Client: My target is an antibiotic biosynthesis monooxygenase family protein from Gammaproteobacteria, and my binder is an antibody Fv.

Target: MSNVIEIVQFQTKKGVQSTDFIRAAEPIGSWVMAQPGFLYRSLSQDEQGVWRDVVYWNSMDDAKKASEAFMREHGQSDFMTMIETSSVEMNHSCVVQSQMAECN

Starting design: VH: QVQLQQSGAELVRPGTSVKMSCKAAGYSFTSGQFGWIKQRPGHGLEWIGDIYLKYGSTNYNEKFKVKATLTADTSSVTAYMQLSSLTSEDSAIYYCTRYYEIRHQYWGQGTLVTVSA VL: DIVMTQSPSSLAMSVGQKVTLSCKSSQSLFFYFFGMNFLAWYQQKPGQSPKMLVYFASKRASGVPDRFIGSGSGTDFTLTISSVQAEDLADYFCQQYYKTPETFGAGTKLELK

Modelled complex:
């Protein structure tokens, strides 16, 4: 069983302010931390305004179960509706190496 | 149940502006969106745009971006749409809708706008 | 923009008959992340505002009778009325909310013989 990276890339709908989107994303962050197999998440935006939501999961099965739960619990949330659905691209990658900075 | 009550019909002259309202009554949630839909005979239903009540963010159909201005008042759970520089093509029924966090979409009764010289 | 094409444009039926309405989109409405199609059906009776019947292609809205059945995926969708009632006389519209701008079909008018 390898860990899996889920990378979701998207744009928000025009007129959605980044600060509003970040606020709408806060409940999603709390929710994802509680999902079985959750390891790490970052939500970022590049210079062109493209968002990347990157989540590390313990297994592909955990990632799939979380996706189904997300649809049920947050599929109609402001976070989800602010996303331009047709812009969404998602990929999964198996983790073959990983390193994390130590807390001092 | 959410009920959407829209302001009354408007008879206006070309070149003027009109502002209509849509108030949510009954269950009121501050999350979610108000949407606006135009209906003319022969032109079907057209989505104008929506506004997030909690955030004030708007999303417009580019066709209507200059024509329509969407605003909202969170405390009264009321959405507003202003149409500017009116022409005969703006004569239509305008519906507000409510998109929800936990509920299905609701429609108001419509506001008839008649632009007449 | 995603073009929504409905057929037939009008249909006359007797009470109790099965009706199937077609809606086709110019692009797939399937959001693979959710496994759902972002398509809705609305009913508009004469002199009234539209009412949502179905969302996500196949889920009935609250209070909608069981005789209204949405189905289809990708670009091809249907609304079936299993046994038409007199009160079902209306225009029926499909709508995609997959891609901005949201777009509606031109509608199908259902009439009783």
């Amino acid at each position: 069983m390898s860990n899996v990276i889920e990378i979701v890339q998207f744009q928000t709908k025009k007129g959605v302010q980044s600060t509003d989107f970040i606020r709408a994303a806060e409940p999603i962050g709390s929710w994802v931390m509680a999902q079985p197999g959750f390891l790490y998440r970052s939500l970022s935006q590049d210079e062109q305004g493209v968002w990347r939501d990157v989540v590390y999961w313990n297994s592909m099965d955990d990632a799939k179960k979380a996706s189904e739960a997300f649809m049920r619990e947050h599929g109609q949330s402001d976070f989800m509706t602010m996303i331009e659905t047709s812009s969404v691209e998602m990929n999964h990658s198996c983790v073959v190496q990983s390193q994390m900075a130590e807390c001092n | 149940q959410v009920q959407l009550q829209q302001s009354g019909a408007e008879l206006v002259r070309p070149g003027t502006s009109v502002k209509m309202s849509c108030k949510a009554a009954g269950y009121s949630f501050t999350s979610g969106q108000f949407g606006w839909i135009k209906q003319r005979p022969g032109h079907g239903l057209e989505w104008i745009g929506d506004i997030y009540l909690k955030y004030g963010s708007t999303n417009y159909n580019e066709k209507f971006k200059v024509k329509a201005t969407l605003t909202a008042d969170t405390s009264s759970v009321t959405a507003y749409m202003q149409l500017s520089s009116l022409t005969s093509e703006d004569s239509a029924i305008y519906y507000c809708t409510r998109y929800y966090e936990i509920r299905h979409q609701y429609w108001g009764q419509g506001t008839l706008v008649t632009v007449s010289a | 923009d995603i073009v929504m094409t409905q057929s037939p444009s009008s249909l006359a039926m007797s009470v109790g008959q099965k009706v199937t309405l077609s809606c086709k989109s110019s692009q797939s409405l399937f959001f693979y992340f959710f496994g759902m199609n972002f398509l809705a059906w609305y009913q508009q009776k004469p002199g009234q505002s539209p009412k949502m019947l179905v969302y996500f292609a196949s889920k009935r809205a609250s209070g909608v009778p069981d005789r209204f059945i949405g189905s289809g995926s990708g670009t091809d969708f249907t609304l079936t009325i299993s046994s038409v009632q007199a009160e079902d006389l209306a225009d029926y519209f499909c709508q995609q909310y997959y891609k901005t701008p949201e777009t509606f079909g031109a509608g199908t008018k259902l009439e009783l013989k």

Where is the site?

Consultant: It spans helices, loops and a strand. The heavy chain meets the target around D20, R23 and Q76 to M82, while the light chain mainly covers target E84 to M90. I call binder residues heavy or light, numbered sequentially along each chain; all others are the target's. Every structure and change in binding here is computed, not measured.

Client: Does heavy Y100W strengthen the hold on the target?

Consultant: No, predicted binding stays roughly where it was. This CDR-H3 tyrosine rests against Q76 and hydrogen bonds to it, whereas tryptophan only grazes it, so that bond seems dispensable. The starting design remains the incumbent, the best so far and the parent of the next mutant.

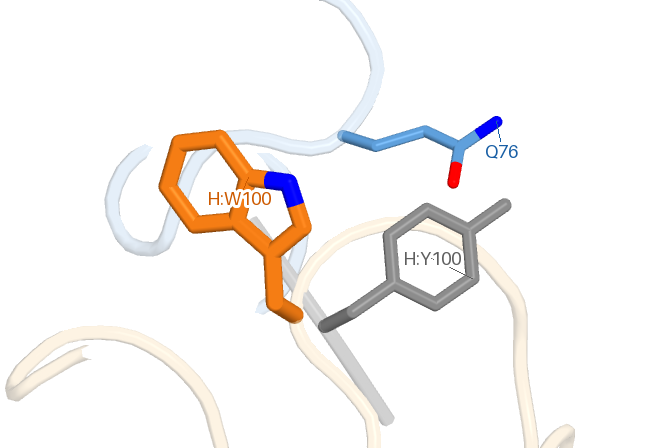
Heavy Y100W beside target Q76, with the old side chain gray, the new one orange and target residues blue. Dashes in these pictures mark polar contacts in a single prediction; a bond that most other predictions lack is treated as absent in the text.

Client: Is heavy Q33S/light K99P a favourable change?

Consultant: No, it is predicted to be strongly unfavourable. Heavy Q33 in CDR-H1 brushes T81, and light K99 in CDR-L3 lies against S86. The mutant cannot be placed reliably. Proline may distort CDR-L3, but either edit could be responsible.

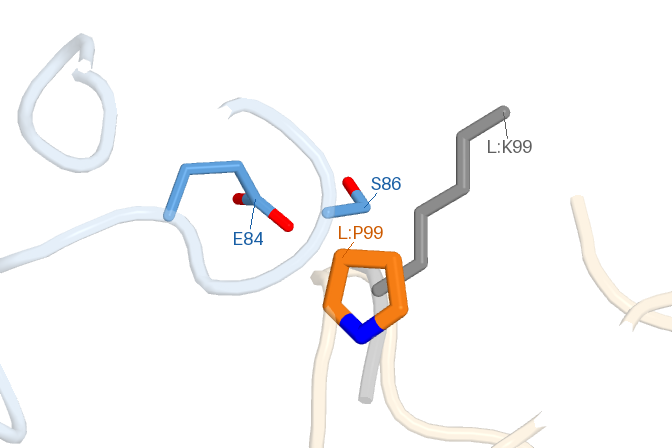
Light K99P laid onto the earlier design's pose, near target E84 and S86.

Client: Does heavy G32S/light F33Y improve complementarity?

Consultant: Yes, modelled binding improves, and this mutant becomes the incumbent. In CDR-H1, serine keeps the backbone hydrogen bond to D78 and adds its hydroxyl, a good partner for a carboxylate. In CDR-L1, tyrosine keeps contact with M90, trades F70 for V88 and E89, and bonds to the M90 backbone. Heavy S31 and Q33 also gain bonds to D78 and T81 respectively, while light F34 leaves M80. Both new hydroxyls may contribute.

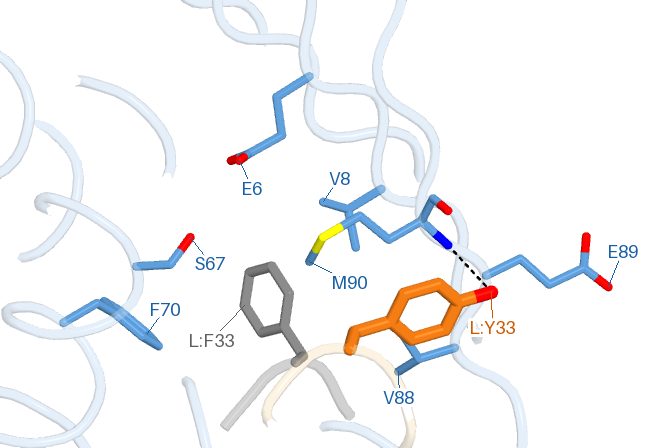
Light F33Y among target F70, V88, E89 and M90.

Client: Does heavy Y52L/Y55F strengthen binding?

Consultant: No, predicted binding gets much weaker. In CDR-H2, phenylalanine retains heavy Y55's contacts. Leucine still touches D78 and M82 but loses heavy Y52's packing against T81 and its hydrogen bonds to T81 and the M82 backbone. Heavy Q33's bond to T81 also goes. That points to heavy Y52L, without isolating it.

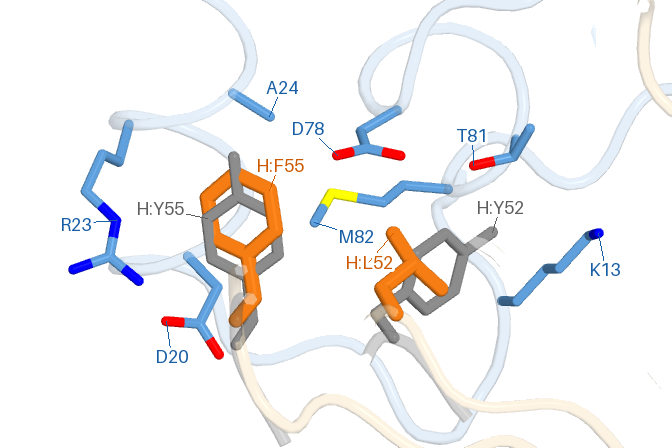
Heavy Y52L/Y55F with target D20, R23, D78, T81 and M82.

Client: Is heavy Q33L favourable?

Consultant: Yes, it is computed to be favourable and is carried forward. Leucine replaces glutamine's hydrogen bond to T81 with packing, and heavy Y99 now meets T81 too. Nonpolar contact may suit threonine's methyl group. The gain comes despite heavy Y100 and I102 losing their packing against Q76 and T81 respectively, and heavy R103 approaching the similarly charged K13.

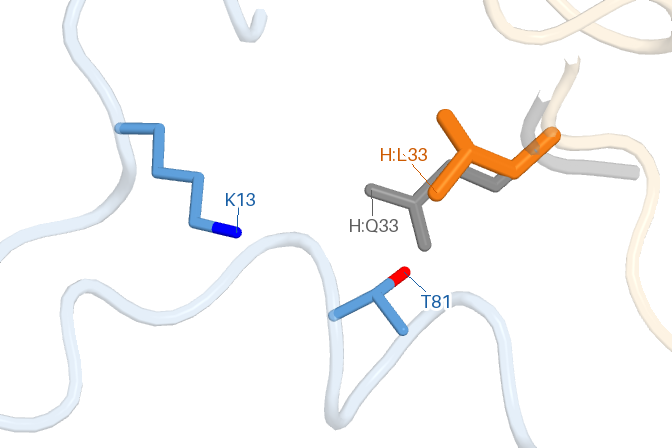
Heavy Q33L near target K13 and T81.

Client: Does heavy S32G/heavy Y100F/light Y33L improve the fit?

Consultant: No, modelled binding worsens greatly. Heavy positions 31 and 32 lose their bonds to D78, and light L33 keeps only packing against M90, although light Y32 takes over the backbone bond there. Heavy position 100 skims Q76 either way. The losses at D78 are a plausible cause.

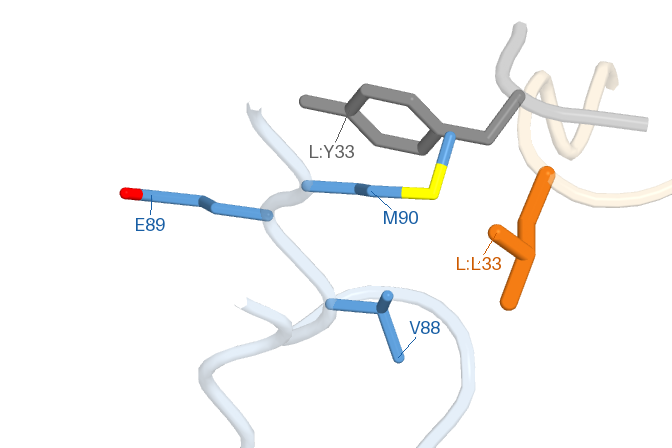
Light Y33L beside target V88, E89 and M90.

Client: Does heavy T58L/heavy Y99P/light Y33F tighten the hold?

Consultant: No, binding is expected to weaken. Phenylalanine gives up V88, E89 and the M90 backbone bond, while proline in CDR-H3 loses packing against Q76 and T81. Heavy position 58 in CDR-H2 stays peripheral, but neighbouring heavy N59 loses a bond to the G15 backbone. Gains elsewhere, including a salt bridge from heavy E62 to K14, apparently fall short.

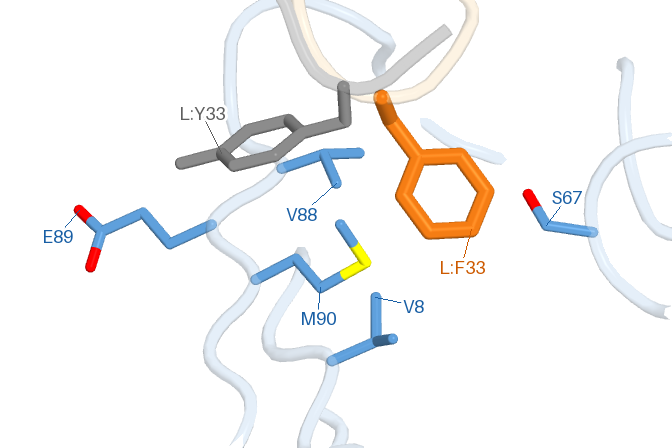
Light Y33F with target S67, V88, E89 and M90.

Client: Is heavy Y55L a favourable edit?

Consultant: No, the prediction is strongly unfavourable. Tyrosine spans D20, R23, A24, D78 and M82, but leucine reaches only D20 and R23. A broad ring seems necessary to bridge these helical stretches.

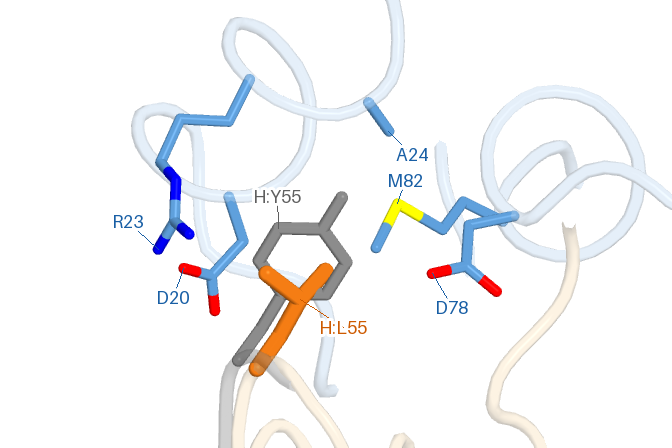
Heavy Y55L among target D20, R23, A24, D78 and M82.

Client: Does heavy Y55R/T58Y improve complementarity?

Consultant: No, predicted binding is far worse. The bridging ring becomes a flexible, charged side chain, and a threonine that brushes G15 and V16 becomes bulky. Losing the ring may be the cause, but there is no trustworthy model of the new contacts.

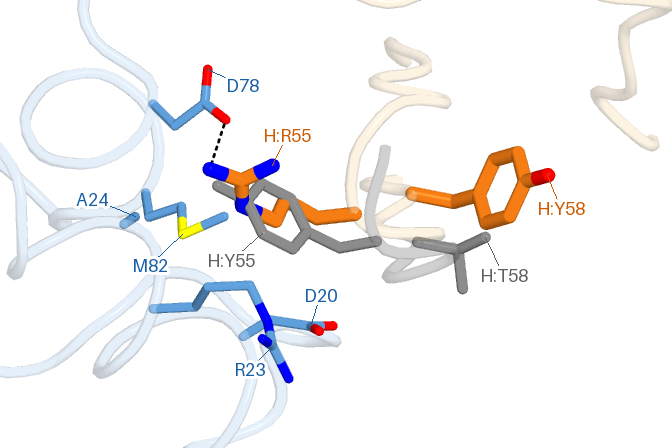
Heavy Y55R/T58Y with target D20, R23, A24, D78 and M82.

Client: Does heavy S31H strengthen binding?

Consultant: No, computed binding gets weaker. Serine hydrogen bonds to D78, whereas histidine only skirts Q76, S77 and D78, and heavy Y99 slips off T81. A small hydroxyl probably fits beside the carboxylate better than a ring does.

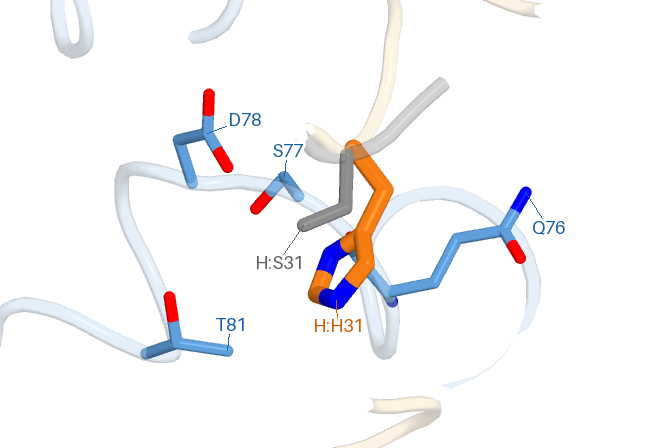
Heavy S31H near target Q76, S77 and D78.

Client: Could you say whether heavy Y55T/Y100W is favourable?

Consultant: It is predicted to be very unfavourable, and its placement is uncertain. Heavy Y100 hardly reaches Q76 in the incumbent, and tryptophan there is neutral in the starting design, so I suspect threonine is too short to replace heavy Y55's bridge.

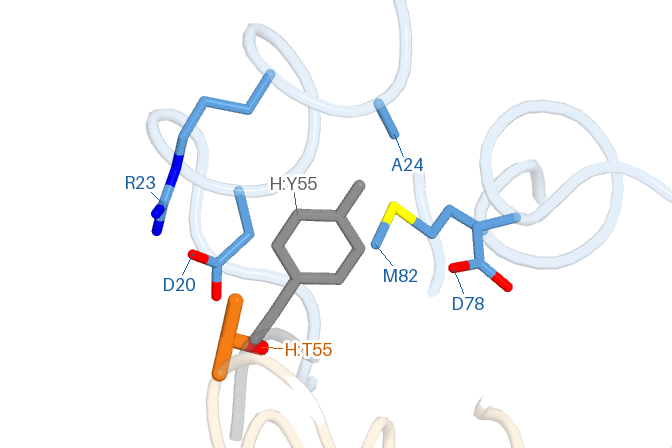
Heavy Y55T laid onto the earlier design's pose, near target D20, R23, A24, D78 and M82.

Client: Does heavy S57G improve the fit?

Consultant: No, modelled binding worsens. This CDR-H2 serine hydrogen bonds to D20, while glycine merely brushes G15. Heavy Y99 also leaves T81, and light Y33 leaves V88. The hydroxyl probably helps anchor the loop.

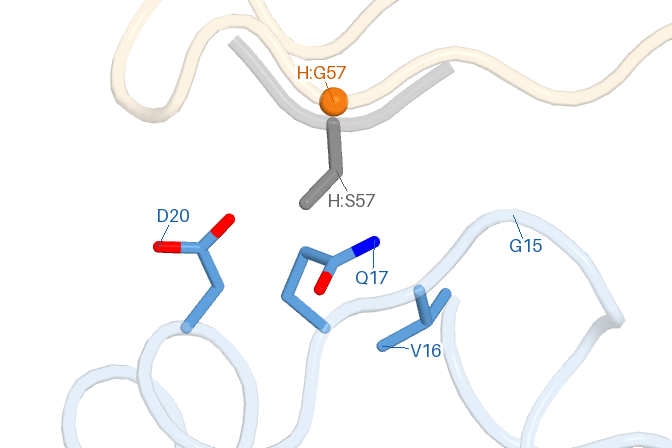
Heavy S57G beside target G15, V16, Q17 and D20.

Client: Does heavy Y52W/light F31Y/light K99S strengthen the hold?

Consultant: No, predicted binding weakens. Tryptophan reaches K13 and V16 and still bonds to T81, but loses tyrosine's bonds to the T81 and M82 backbone; heavy N59's bond to G15 goes too. Light Y31 keeps T85 and V88, and light S99 swaps packing for a hydrogen bond at S86. Extra surface may not repay the lost backbone bonds.

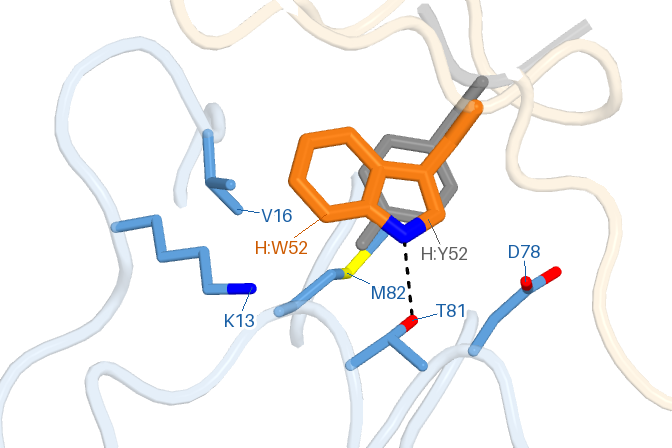
Heavy Y52W among target K13, V16, D78, T81 and M82.

Client: Is heavy Y100F/light T100V favourable?

Consultant: No, it is computed to be unfavourable. In CDR-L3, valine keeps the backbone bond to E84 and lies against K13 and E84, but lacks threonine's hydroxyl for the carboxylate. That seems likelier to matter than heavy F100 losing a faint touch on Q76, though heavy Y99 also leaves T81.

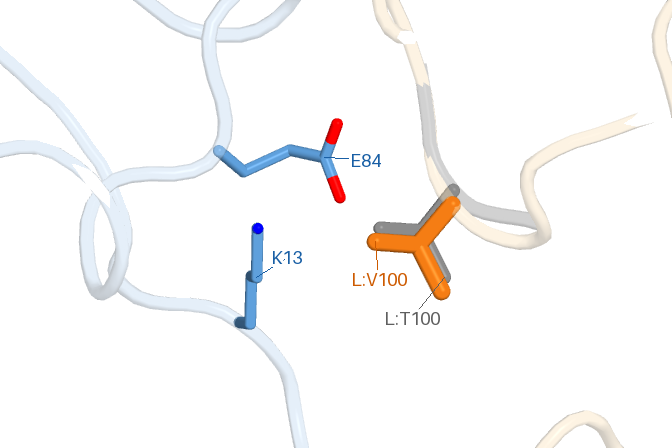
Light T100V beside target K13 and E84.

Client: Does heavy T58A/Y99P/R103F improve complementarity?

Consultant: Yes, predicted binding improves, and all three edits enter the incumbent. In CDR-H3, phenylalanine removes a positive charge near K13 and only grazes Q76, while proline gives up packing against Q76 and T81. Alanine, like the threonine before it, hardly touches G15. Relief of repulsion is a reasonable explanation, but no edit is isolated.

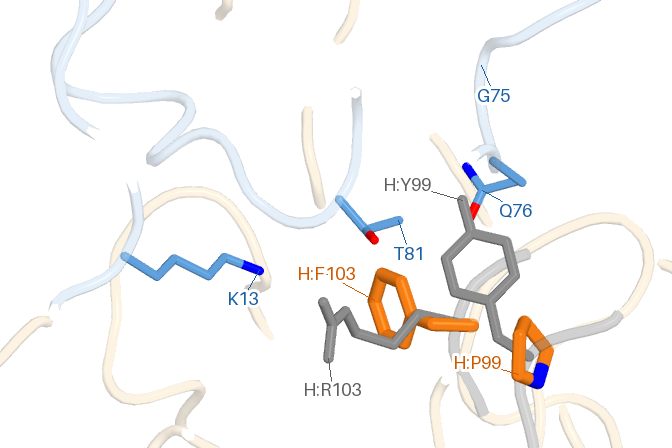
Heavy Y99P/R103F with target K13, G75, Q76 and T81.

Client: Does heavy K54R/H104D strengthen binding?

Consultant: No, modelled binding stays about level, so the incumbent stands. In CDR-H2, a lysine brushing R23 becomes an arginine salt-bridged to D78. In CDR-H3, aspartate bonds through its backbone to Q76, where histidine has no lasting contact. The contacts don't explain the lack of gain.

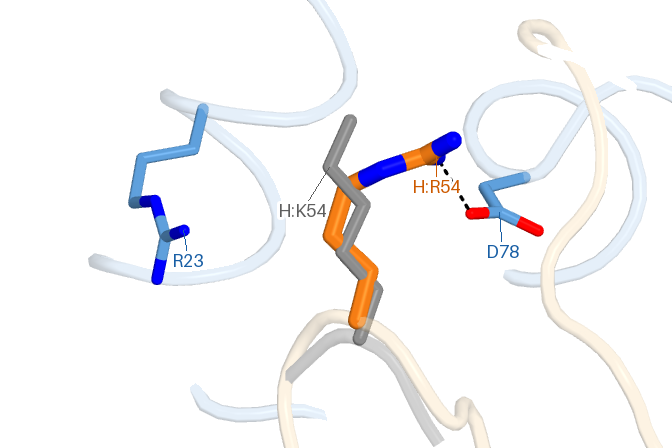
Heavy K54R near target R23 and D78.

Client: Is heavy S31K/E101T/I102Q favourable?

Consultant: No, the prediction is unfavourable. Lysine trades serine's bond to D78 for contact with Q76. In CDR-H3, threonine meets G75 and glutamine bonds to K13, replacing faint touches on Q76. Heavy Y52 loses packing against T81 and heavy S57 its bond to D20, so the new contacts seem to displace more useful ones.

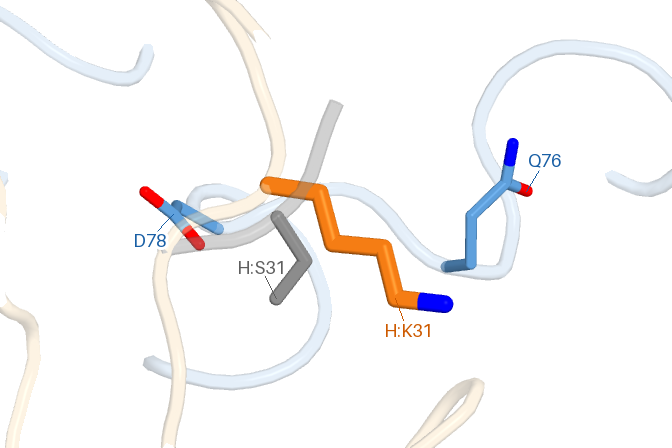
Heavy S31K beside target Q76 and D78.

Client: Does heavy S32G alone improve the fit?

Consultant: No, computed binding worsens. Glycine loses the side-chain and backbone bonds to D78, although light F34 regains M80. This single edit supports a contribution from serine itself, probably through its hydroxyl and a steadier loop.

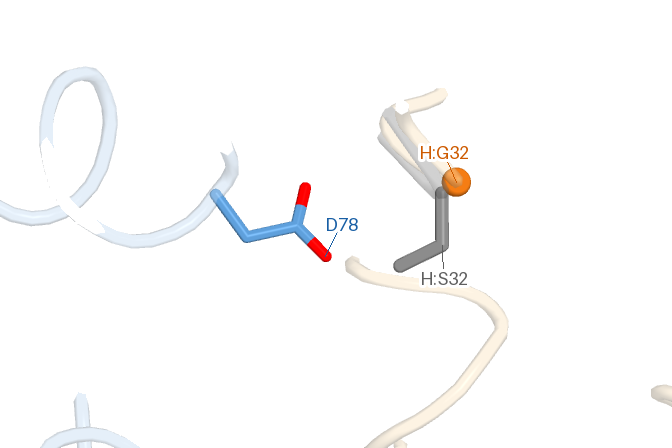
Heavy S32G beside target D78.

Client: Which design is best overall?

Consultant: The incumbent, carrying heavy G32S/Q33L/T58A/Y99P/R103F and light F33Y. It is predicted to bind far better than the start, and its interface is modelled with confidence.

Final design: VH: QVQLQQSGAELVRPGTSVKMSCKAAGYSFTSSLFGWIKQRPGHGLEWIGDIYLKYGSANYNEKFKVKATLTADTSSVTAYMQLSSLTSEDSAIYYCTRPYEIFHQYWGQGTLVTVSA VL: DIVMTQSPSSLAMSVGQKVTLSCKSSQSLFFYYFGMNFLAWYQQKPGQSPKMLVYFASKRASGVPDRFIGSGSGTDFTLTISSVQAEDLADYFCQQYYKTPETFGAGTKLELK

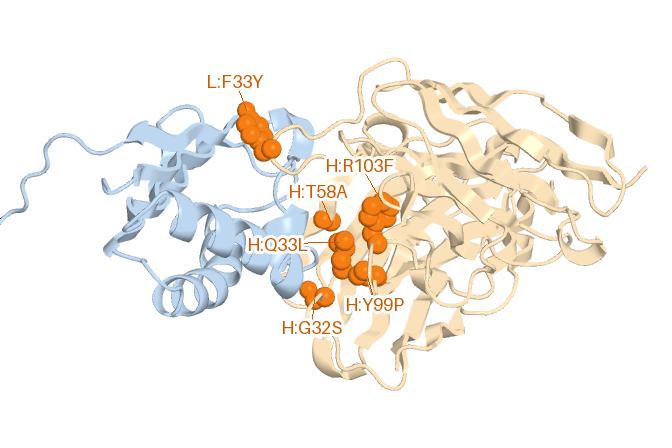
The final complex, with the target pale blue, the binder pale orange and side chains that differ from the start as orange spheres.

Client: What does this target want from a binder?

Consultant: The predictions favour small hydroxyl side chains facing its carboxylates: heavy S31 and S32 at D78, heavy S57 at D20 and probably light T100 at E84. They favour an aromatic ring at heavy 55 to bridge the helices, and leucine over glutamine at heavy 33. Mutants with several edits also suggest tyrosines at heavy 52 and light 33, where the ring packs and the hydroxyl reaches the target's backbone. Light F31, F38 and Y98 supply aromatic contact around T85, though their individual worth is untested.

The predictions argue against a nonaromatic heavy 55, bulk at heavy 31, glycine at heavy 32 or 57 and, more tentatively, proline at light 99 or positive charge near K13. They favour preserving the hydrogen bonds at D20, D78, T81 and E84 over adding contacts around Q76.